# Side-chain changes in a nanobody against an HTH LysR-type protein

The target was an HTH LysR-type domain-containing protein from *Mycobacterium kansasii*.

Target sequence: MPLSSRMPELASFEIFLAIAQTGSLGGAARELGLTQQAVSKRLAAMEAQVGVTLAARTTRGSQLTPAGVVVAEWAARLLDVASEVDAGLGALRKEGRERIKVVASQTIAEQLMPHWLLSLQDAARRRGDSAPR

Starting nanobody, numbered sequentially along the chain: QVQLVESGGGLVQAGGSLRLSCTASGRTFSELNFAWFRQAPGKERDRVSAILRSGRSTWYHDSVKGRFTISRDNAKNTVYLQMNSLKPEDTAVYYCAAATSVVMAGPEYLDYWGQGTQVTVSS

This is the structural model for those sequences.
Amino acid sequence: MPLSSRMPELASFEIFLAIAQTGSLGGAARELGLTQQAVSKRLAAMEAQVGVTLAARTTRGSQLTPAGVVVAEWAARLLDVASEVDAGLGALRKEGRERIKVVASQTIAEQLMPHWLLSLQDAARRRGDSAPR
Amino acid sequence: QVQLVESGGGLVQAGGSLRLSCTASGRTFSELNFAWFRQAPGKERDRVSAILRSGRSTWYHDSVKGRFTISRDNAKNTVYLQMNSLKPEDTAVYYCAAATSVVMAGPEYLDYWGQGTQVTVSS
Repeated sequence: MPLSSRMPELASFEIFLAIAQTGSLGGAARELGLTQQAVSKRLAAMEAQVGVTLAARTTRGSQLTPAGVVVAEWAARLLDVASEVDAGLGALRKEGRERIKVVASQTIAEQLMPHWLLSLQDAARRRGDSAPR
Repeated sequence: QVQLVESGGGLVQAGGSLRLSCTASGRTFSELNFAWFRQAPGKERDRVSAILRSGRSTWYHDSVKGRFTISRDNAKNTVYLQMNSLKPEDTAVYYCAAATSVVMAGPEYLDYWGQGTQVTVSS
């Protein structure tokens, strides 16, 4: 099932988590190497895309709405997985130069094993591999 | 009803290293996000570093990036702050703090606090 068009891209979740962690658009901008204007624009676009307000300006910076707190929790989980994948992709590029494919696959399997088990089961079923296991 | 106990502070020469530890009890450690704050005399309490419950998302104040490393060990219910290349301006009382939320931008967002451990860096 494809994700809906209301689902933001990972970069948007990354910016939003930085806002939550730093408490301000300026702090997120410094953390990410962006301008405050760029951070503000991406937050507004993300809010429009998801259809809810996630942060409000206050005299102390940015305060998350109740929906924003929930989205920050989801962003943290999404970015944890994305970071594992990104690291794994980096290892695959290095192993492509050095012939060690098994090490990268084992690392991904240890951290994403449920998906790999489902994929292995599906491949066996699809090819008519009837070896029971 | 979380208790946080810091240790590892002390006196160190500039350029030296210390490792602070924060041991948590009273609630499931793996559900907590942690931050280290510090407060120098006459200054407000500032966030030094933070680590989310998964251990993969961390944050560092610009003044400590590249010198300090936060980590956590769920088996020992302990959070660490490895402090390398210490400078006199790192002198402060260091506090361990925790929350169930990932929102930890300032002291007002933290639910639990330790009593603090003194770090003094001499020139």

Every structure and every effect on binding described here was predicted by computation, and none was measured.

## Step 1. Ser57Arg

With Ser57Arg in CDR2, the nanobody was predicted to bind more tightly, and this design became the incumbent, the best so far. Serine had only grazed the target's Asp80. Arginine formed a salt bridge with that residue, lay against Leu79, and made hydrogen bonds to the Leu79 backbone and Ser83. The gain probably came from a longer side chain reaching this target helix, though the part played by charge could not be separated out.

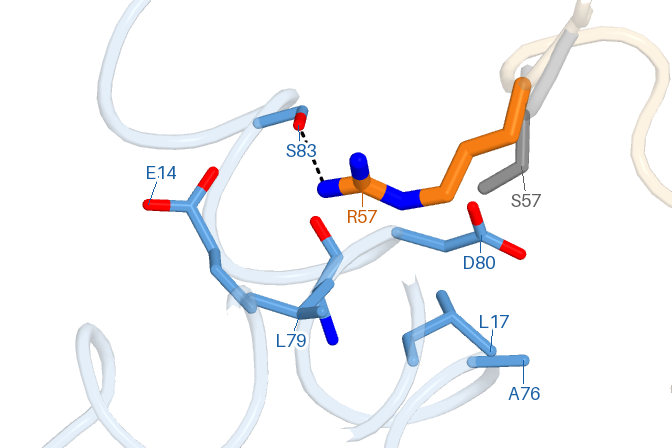
Ser57Arg near the target's Leu79, Asp80 and Ser83, with the old side chain gray, the new one orange and target residues blue. These views use one predicted model apiece and draw its polar contacts as dashes; some don't hold up in repeat predictions, and the text doesn't count them.

## Step 2. Gly106Trp

Gly106Trp in CDR3 left predicted binding about the same, and the incumbent stayed. Glycine had no lasting contact, whereas tryptophan spread across the target's Gly23, Ser62, Gln63 and Leu64. The binder's Val103 also settled against the target's Leu64 and Val69, while its Trp59 lost a hydrogen bond to the target's Glu31. The added contact brought no net benefit.

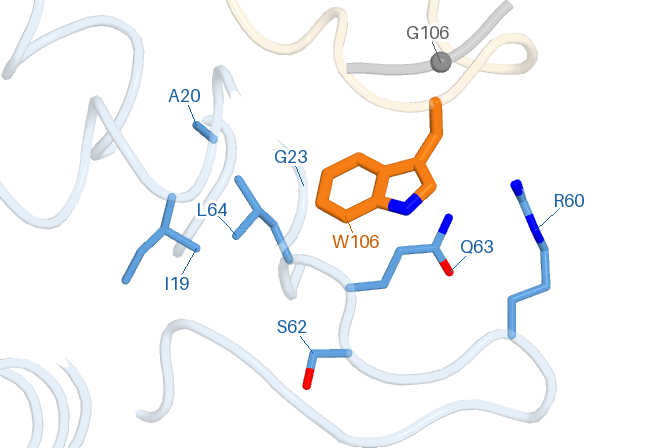
Gly106Trp beside the target's Gly23, Ser62, Gln63 and Leu64.

## Step 3. Val102Lys

The CDR3 change Val102Lys gave a design predicted to bind far more weakly, and it was dropped. Valine had rested on the target's Ala72, Glu73 and Ala76, with its backbone hydrogen-bonded to Glu73. With lysine, no reliable binding arrangement emerged. A nearby glutamate might seem to invite a positive charge, but the surface formed by the two alanines probably suited a compact, nonpolar side chain.

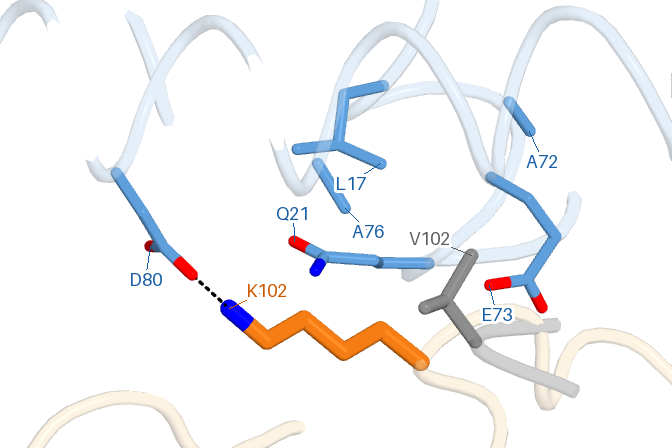
Val102Lys with the target's Ala72, Glu73 and Ala76.

## Step 4. Ser101Gly

Ser101Gly, also in CDR3, was likewise predicted to bind far more weakly and was discarded. Serine had made a hydrogen bond to the target's Glu73, and the glycine variant could not be placed on the target with confidence. Beyond removing a hydroxyl group, glycine frees the backbone, which may have unsettled the loop carrying the binder's Val102.

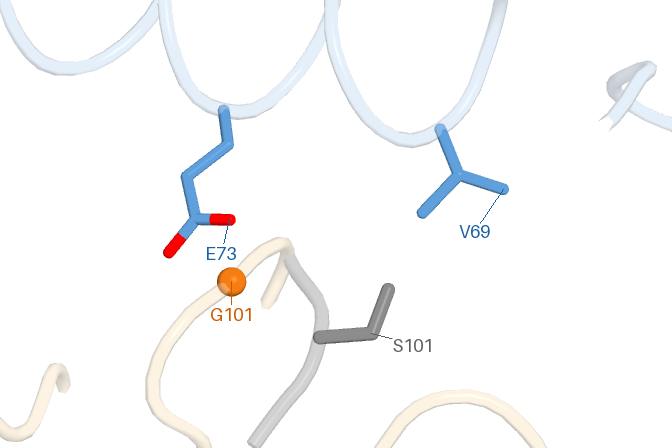
Ser101Gly near the target's Val69 and Glu73.

## Step 5. Trp59Gln

After Trp59Gln in CDR2, the nanobody was predicted to bind more weakly, so tryptophan stayed. Its ring had both leaned on the target's Glu31 and donated a hydrogen bond to it. Glutamine merely brushed the target's Gln21, Thr22 and Glu31. An amide can also donate hydrogen bonds, but it apparently could not replace the broad, rigid ring.

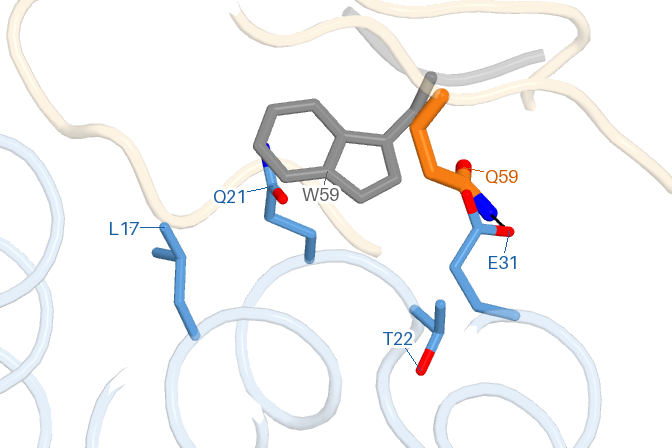
Trp59Gln with the target's Gln21, Thr22 and Glu31.

## Step 6. Ser54Tyr

The CDR2 variant Ser54Tyr was predicted to bind about as tightly as the incumbent and was not kept. Serine had hydrogen-bonded to the target's Asp80. Tyrosine bonded to Glu73 instead and lay along Glu73, Ala76, Arg77 and Asp80. The site evidently had room for a ring, and one hydroxyl interaction seemed to substitute for another.

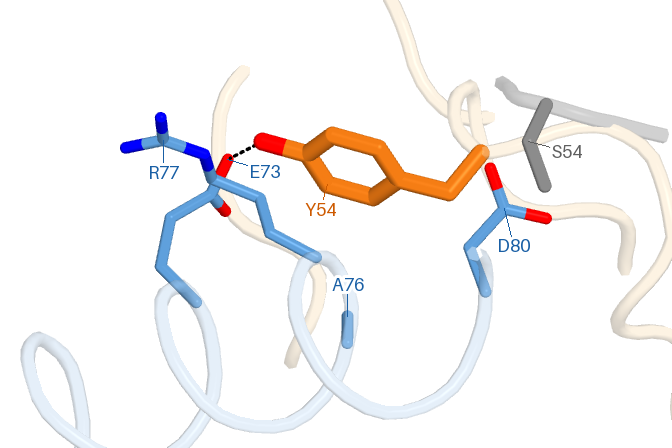
Ser54Tyr beside the target's Glu73, Ala76, Arg77 and Asp80.

## Step 7. Met104Ile

Met104Ile in CDR3 made no appreciable difference to predicted binding, and methionine remained. Both hydrophobic side chains only skimmed the target's Ala20 and Gln21, so little was probably at stake. Elsewhere, the binder's Val103 gained contact with the target's Leu64 and Val69, and its Trp59 lost the hydrogen bond to the target's Glu31.

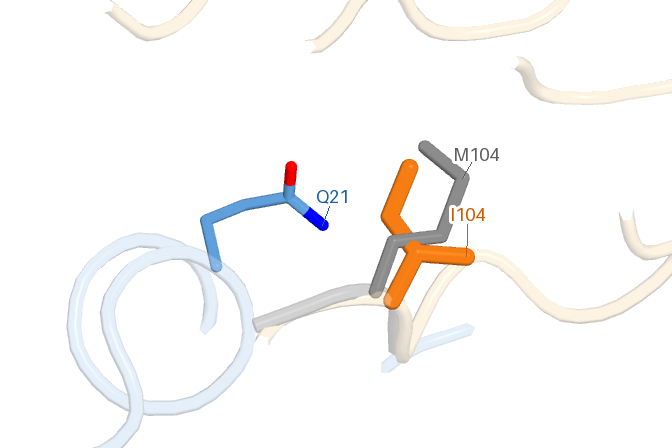
Met104Ile near the target's Gln21.

## Step 8. Ser54Asp

With Ser54Asp, the nanobody was predicted to bind far more weakly, and the change was rejected. Serine's hydrogen bond to the target's Asp80 gave way to two negative charges close together. The binder's Val103 and Trp59 shifted their contacts as in step 7, where predicted binding had held steady. Since the much larger tyrosine had been tolerated here, charge repulsion was the likely cause.

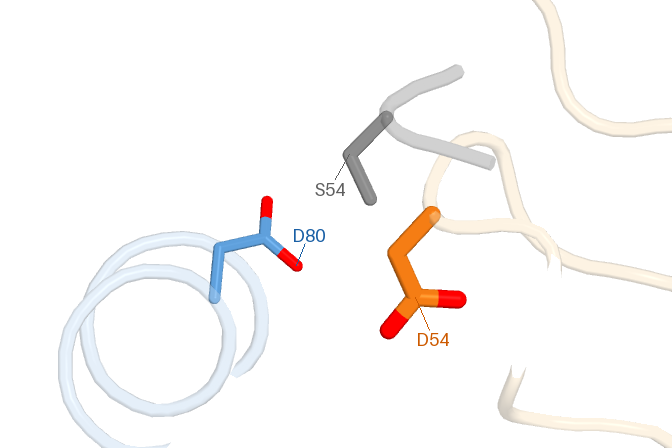
Ser54Asp next to the target's Asp80.

## Step 9. Leu52Ser

Leu52Ser in CDR2 yielded a variant predicted to bind far more weakly, which was set aside. Leucine had only lightly touched the target's Gln21 and Ala76, and serine made no persistent contact. The binder's Arg57 lost its hydrogen bond to the target's Ser83 and came to rest on the target's Leu17. These small differences hardly explained so large a loss; leucine may have supported the shape of CDR2.

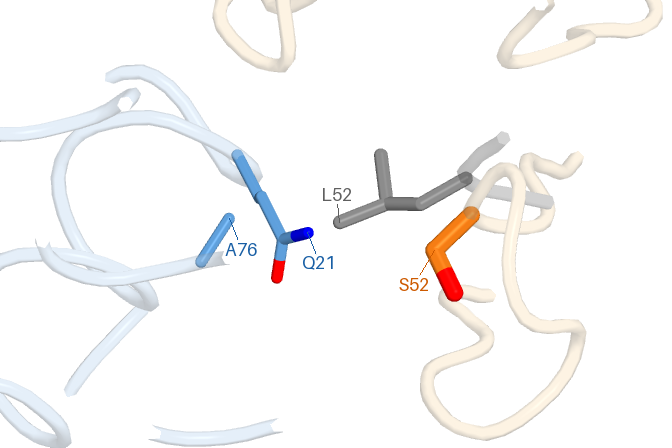
Leu52Ser with the target's Gln21 and Ala76.

## Step 10. Arg57Leu

Predicted binding was essentially unchanged by Arg57Leu, and the incumbent kept its arginine. Leucine gave up the salt bridge and both hydrogen bonds but packed against the target's Ala76 and Leu79. The binder's Arg56 picked up a salt bridge to the target's Asp80, its framework Arg47 gained a hydrogen bond to the target's Gln21, and its Trp59 lost the one to the target's Glu31. Nonpolar contact and help from other residues apparently made up for the missing charge.

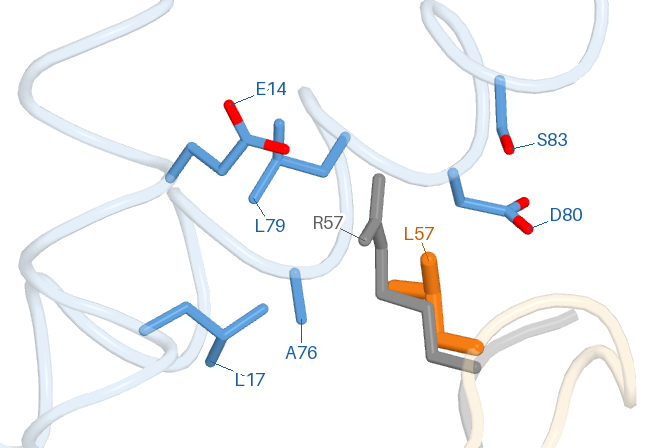
Arg57Leu near the target's Ala76, Leu79, Asp80 and Ser83.

## Step 11. Thr100Arg

The CDR3 variant Thr100Arg was predicted to bind no more tightly or weakly than the incumbent, which remained in place. Threonine and arginine alike had only marginal contact with the target's Glu73. No salt bridge formed, probably because this position was poorly placed to reach the carboxylate.

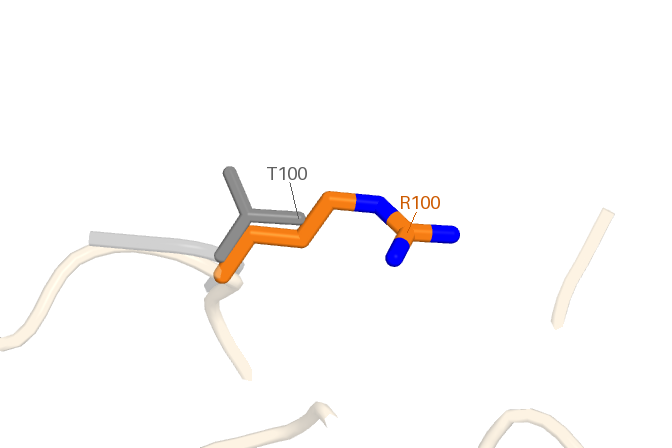
Thr100Arg, with no target residue close enough to be drawn.

## Step 12. Val103Tyr

Val103Tyr in CDR3 produced a nanobody predicted to bind more tightly, and it became the incumbent, retaining Arg57. Valine had scarcely reached the target's Ala20, Leu64 and Ala72. Tyrosine packed against Ala20, Leu64 and Val69 and made a hydrogen bond to the Leu64 backbone. Its ring seemed well matched to this nonpolar patch, with the hydroxyl offering a polar anchor. The gain came although the binder's Trp59 lost its hydrogen bond to the target's Glu31, and its Ala105 lost contact with the target's Thr22.

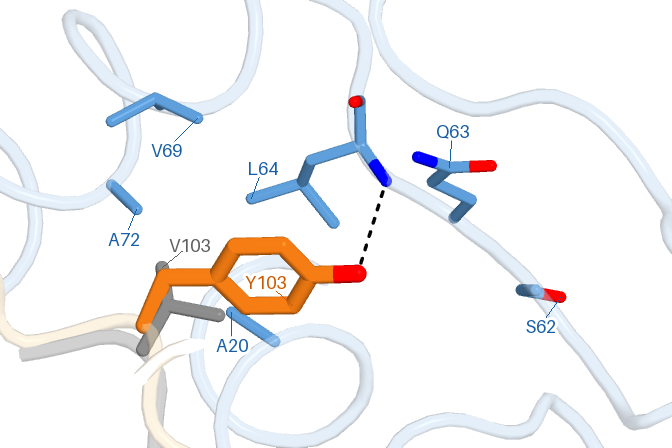
Val103Tyr among the target's Ala20, Leu64, Val69 and Ala72.

## Step 13. Leu52Gly

Carrying Leu52Gly, the nanobody was predicted to bind far more weakly, so leucine stayed. Its light contacts with the target's Gln21 and Ala76 vanished. The binder's Arg57 and Val102 gained packing on the target's Leu17 and Ala76, respectively, while its Trp59 slipped off the target's Glu31. Two small replacements had now fared badly, suggesting that leucine's bulk mattered more than its direct contacts implied.

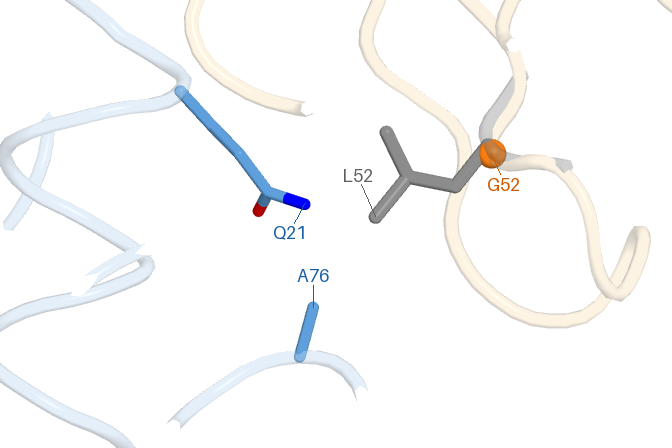
Leu52Gly with the target's Gln21 and Ala76.

## Step 14. Ser101Tyr

Ser101Tyr was predicted to bind about equally well and was not adopted. In this incumbent, serine only grazed the target's Val69 and Glu73, whereas tyrosine lay against both. The binder's Arg57 gained contact with the target's Leu17, and its Trp59 lost packing on the target's Glu31. Serine thus appeared dispensable, consistent with the glycine result in step 4 reflecting excess flexibility.

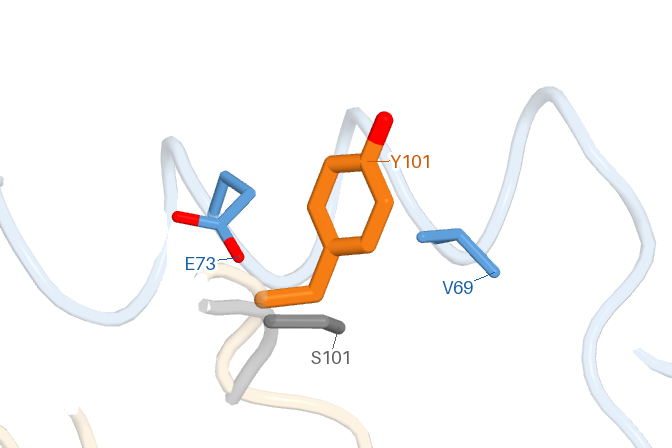
Ser101Tyr beside the target's Val69 and Glu73.

## Step 15. Arg57Gln

With Arg57Gln, predicted binding stayed level, and arginine was retained. Its contacts with the target's Leu79, Asp80 and Ser83 were replaced by a hydrogen bond from glutamine to the Ala76 backbone. The binder's Arg47 again gained a hydrogen bond to the target's Gln21. Leucine and glutamine had each matched arginine, so reaching the helix probably counted for more than charge.

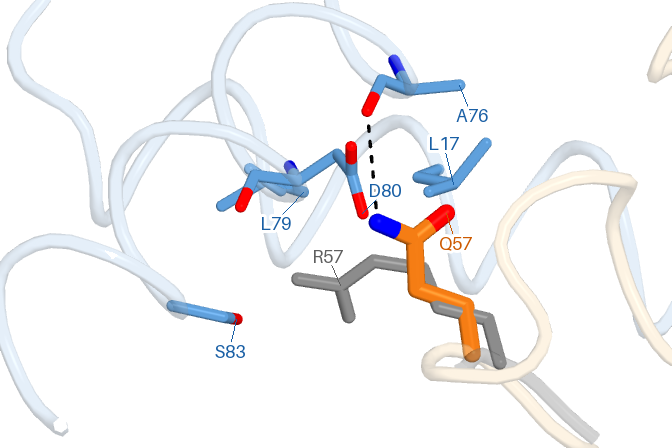
Arg57Gln near the target's Ala76, Leu79, Asp80 and Ser83.

## Step 16. Thr100Ile

Thr100Ile had little effect on predicted binding and was not carried forward. Isoleucine, like threonine, hardly met the target's Glu73. The binder's framework Asp62 came near the like-charged Glu31 of the target, without evident cost. Polar, charged and nonpolar residues had now performed alike at position 100, as expected at the fringe of an interface.

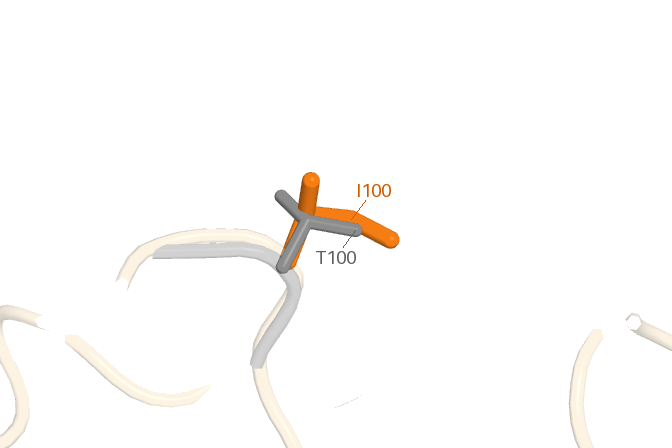
Thr100Ile, with no target residue near enough to appear.

## Step 17. Arg56Gly

The CDR2 change Arg56Gly gave a design predicted to bind about as tightly as before, and the incumbent stood. Arginine had lain against the target's Asp80 and formed a salt bridge with Glu84, while glycine made no stable contact. The ion pair may have been worth little because water competes well for exposed charges.

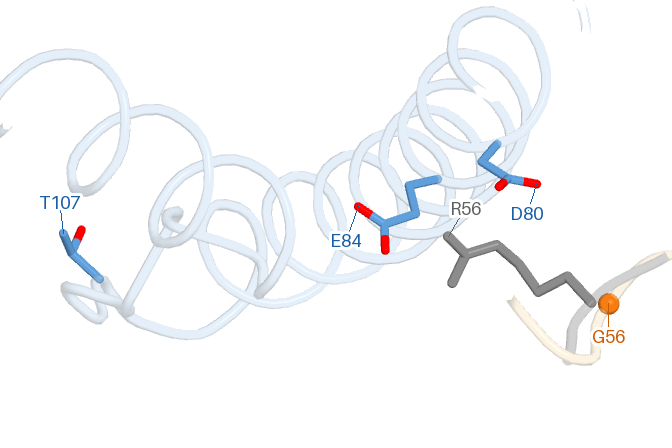
Arg56Gly with the target's Asp80 and Glu84.

## Step 18. Gly106Trp

When Gly106Trp was made in the incumbent carrying Tyr103, the nanobody was predicted to bind more tightly, and the change was kept. Where glycine had offered no steady contact, tryptophan packed on the target's Gly23 and Arg60. The binder's Glu108 also formed a salt bridge with that arginine, although its Trp59 lost packing on the target's Glu31.

The same change had been neutral in step 2, and the two backgrounds differed only at position 103. With tyrosine occupying the surface of the target's Leu64, tryptophan may have been steered toward Arg60, where the two rings covered separate patches.

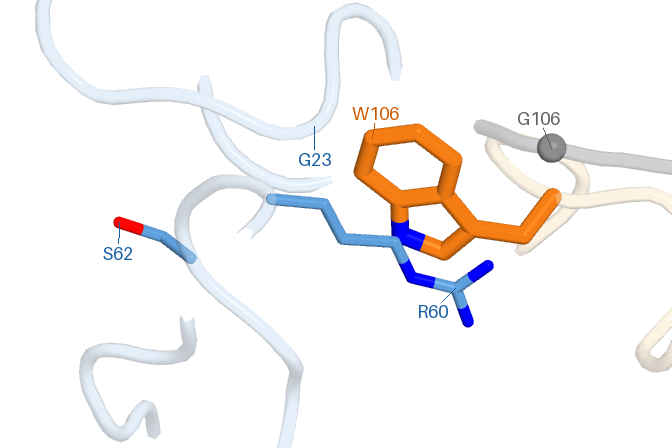
Gly106Trp near the target's Gly23, Arg60 and Ser62.

## The final design

The best design combined Ser57Arg, Val103Tyr and Gly106Trp. It was predicted to bind far more tightly than the starting nanobody, and its interface was modelled with confidence.

Final sequence: QVQLVESGGGLVQAGGSLRLSCTASGRTFSELNFAWFRQAPGKERDRVSAILRSGRRTWYHDSVKGRFTISRDNAKNTVYLQMNSLKPEDTAVYYCAAATSVYMAWPEYLDYWGQGTQVTVSS

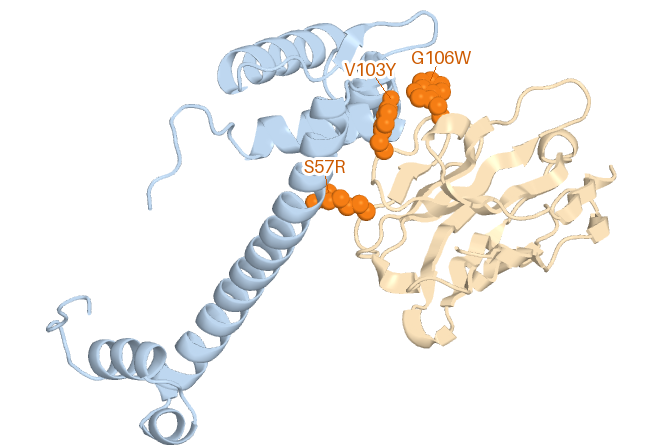
The final complex, with the target pale blue, the binder pale orange and the side chains that differ from the start shown as orange spheres.

## What the target wants from a binder

In CDR3, the predictions favored compact, nonpolar Val102 against the target's Ala72 and Glu73, and Tyr103 on the patch formed by the target's Ala20, Leu64 and Val69. With that tyrosine present, they also favored Trp106 against the target's Gly23 and Arg60.

In CDR2, they favored the hydrophobic bulk of Leu52, the large ring of Trp59, and an uncharged residue, serine or tyrosine, at position 54. Position 57 did best with a side chain long enough to reach the target helix around Ala76 and Leu79, whether arginine, leucine or glutamine. Binder positions 56, 100 and 104 were indifferent to the changes tried.

The predictions argued against a negative charge at binder position 54 beside the target's Asp80, lysine at 102, glycine at 101, and smaller residues at 52 or 59. Extra contacts alone did not ensure tighter predicted binding: the gains came where a small side chain with little contact grew to meet a suitable surface, and one of them depended on an earlier change.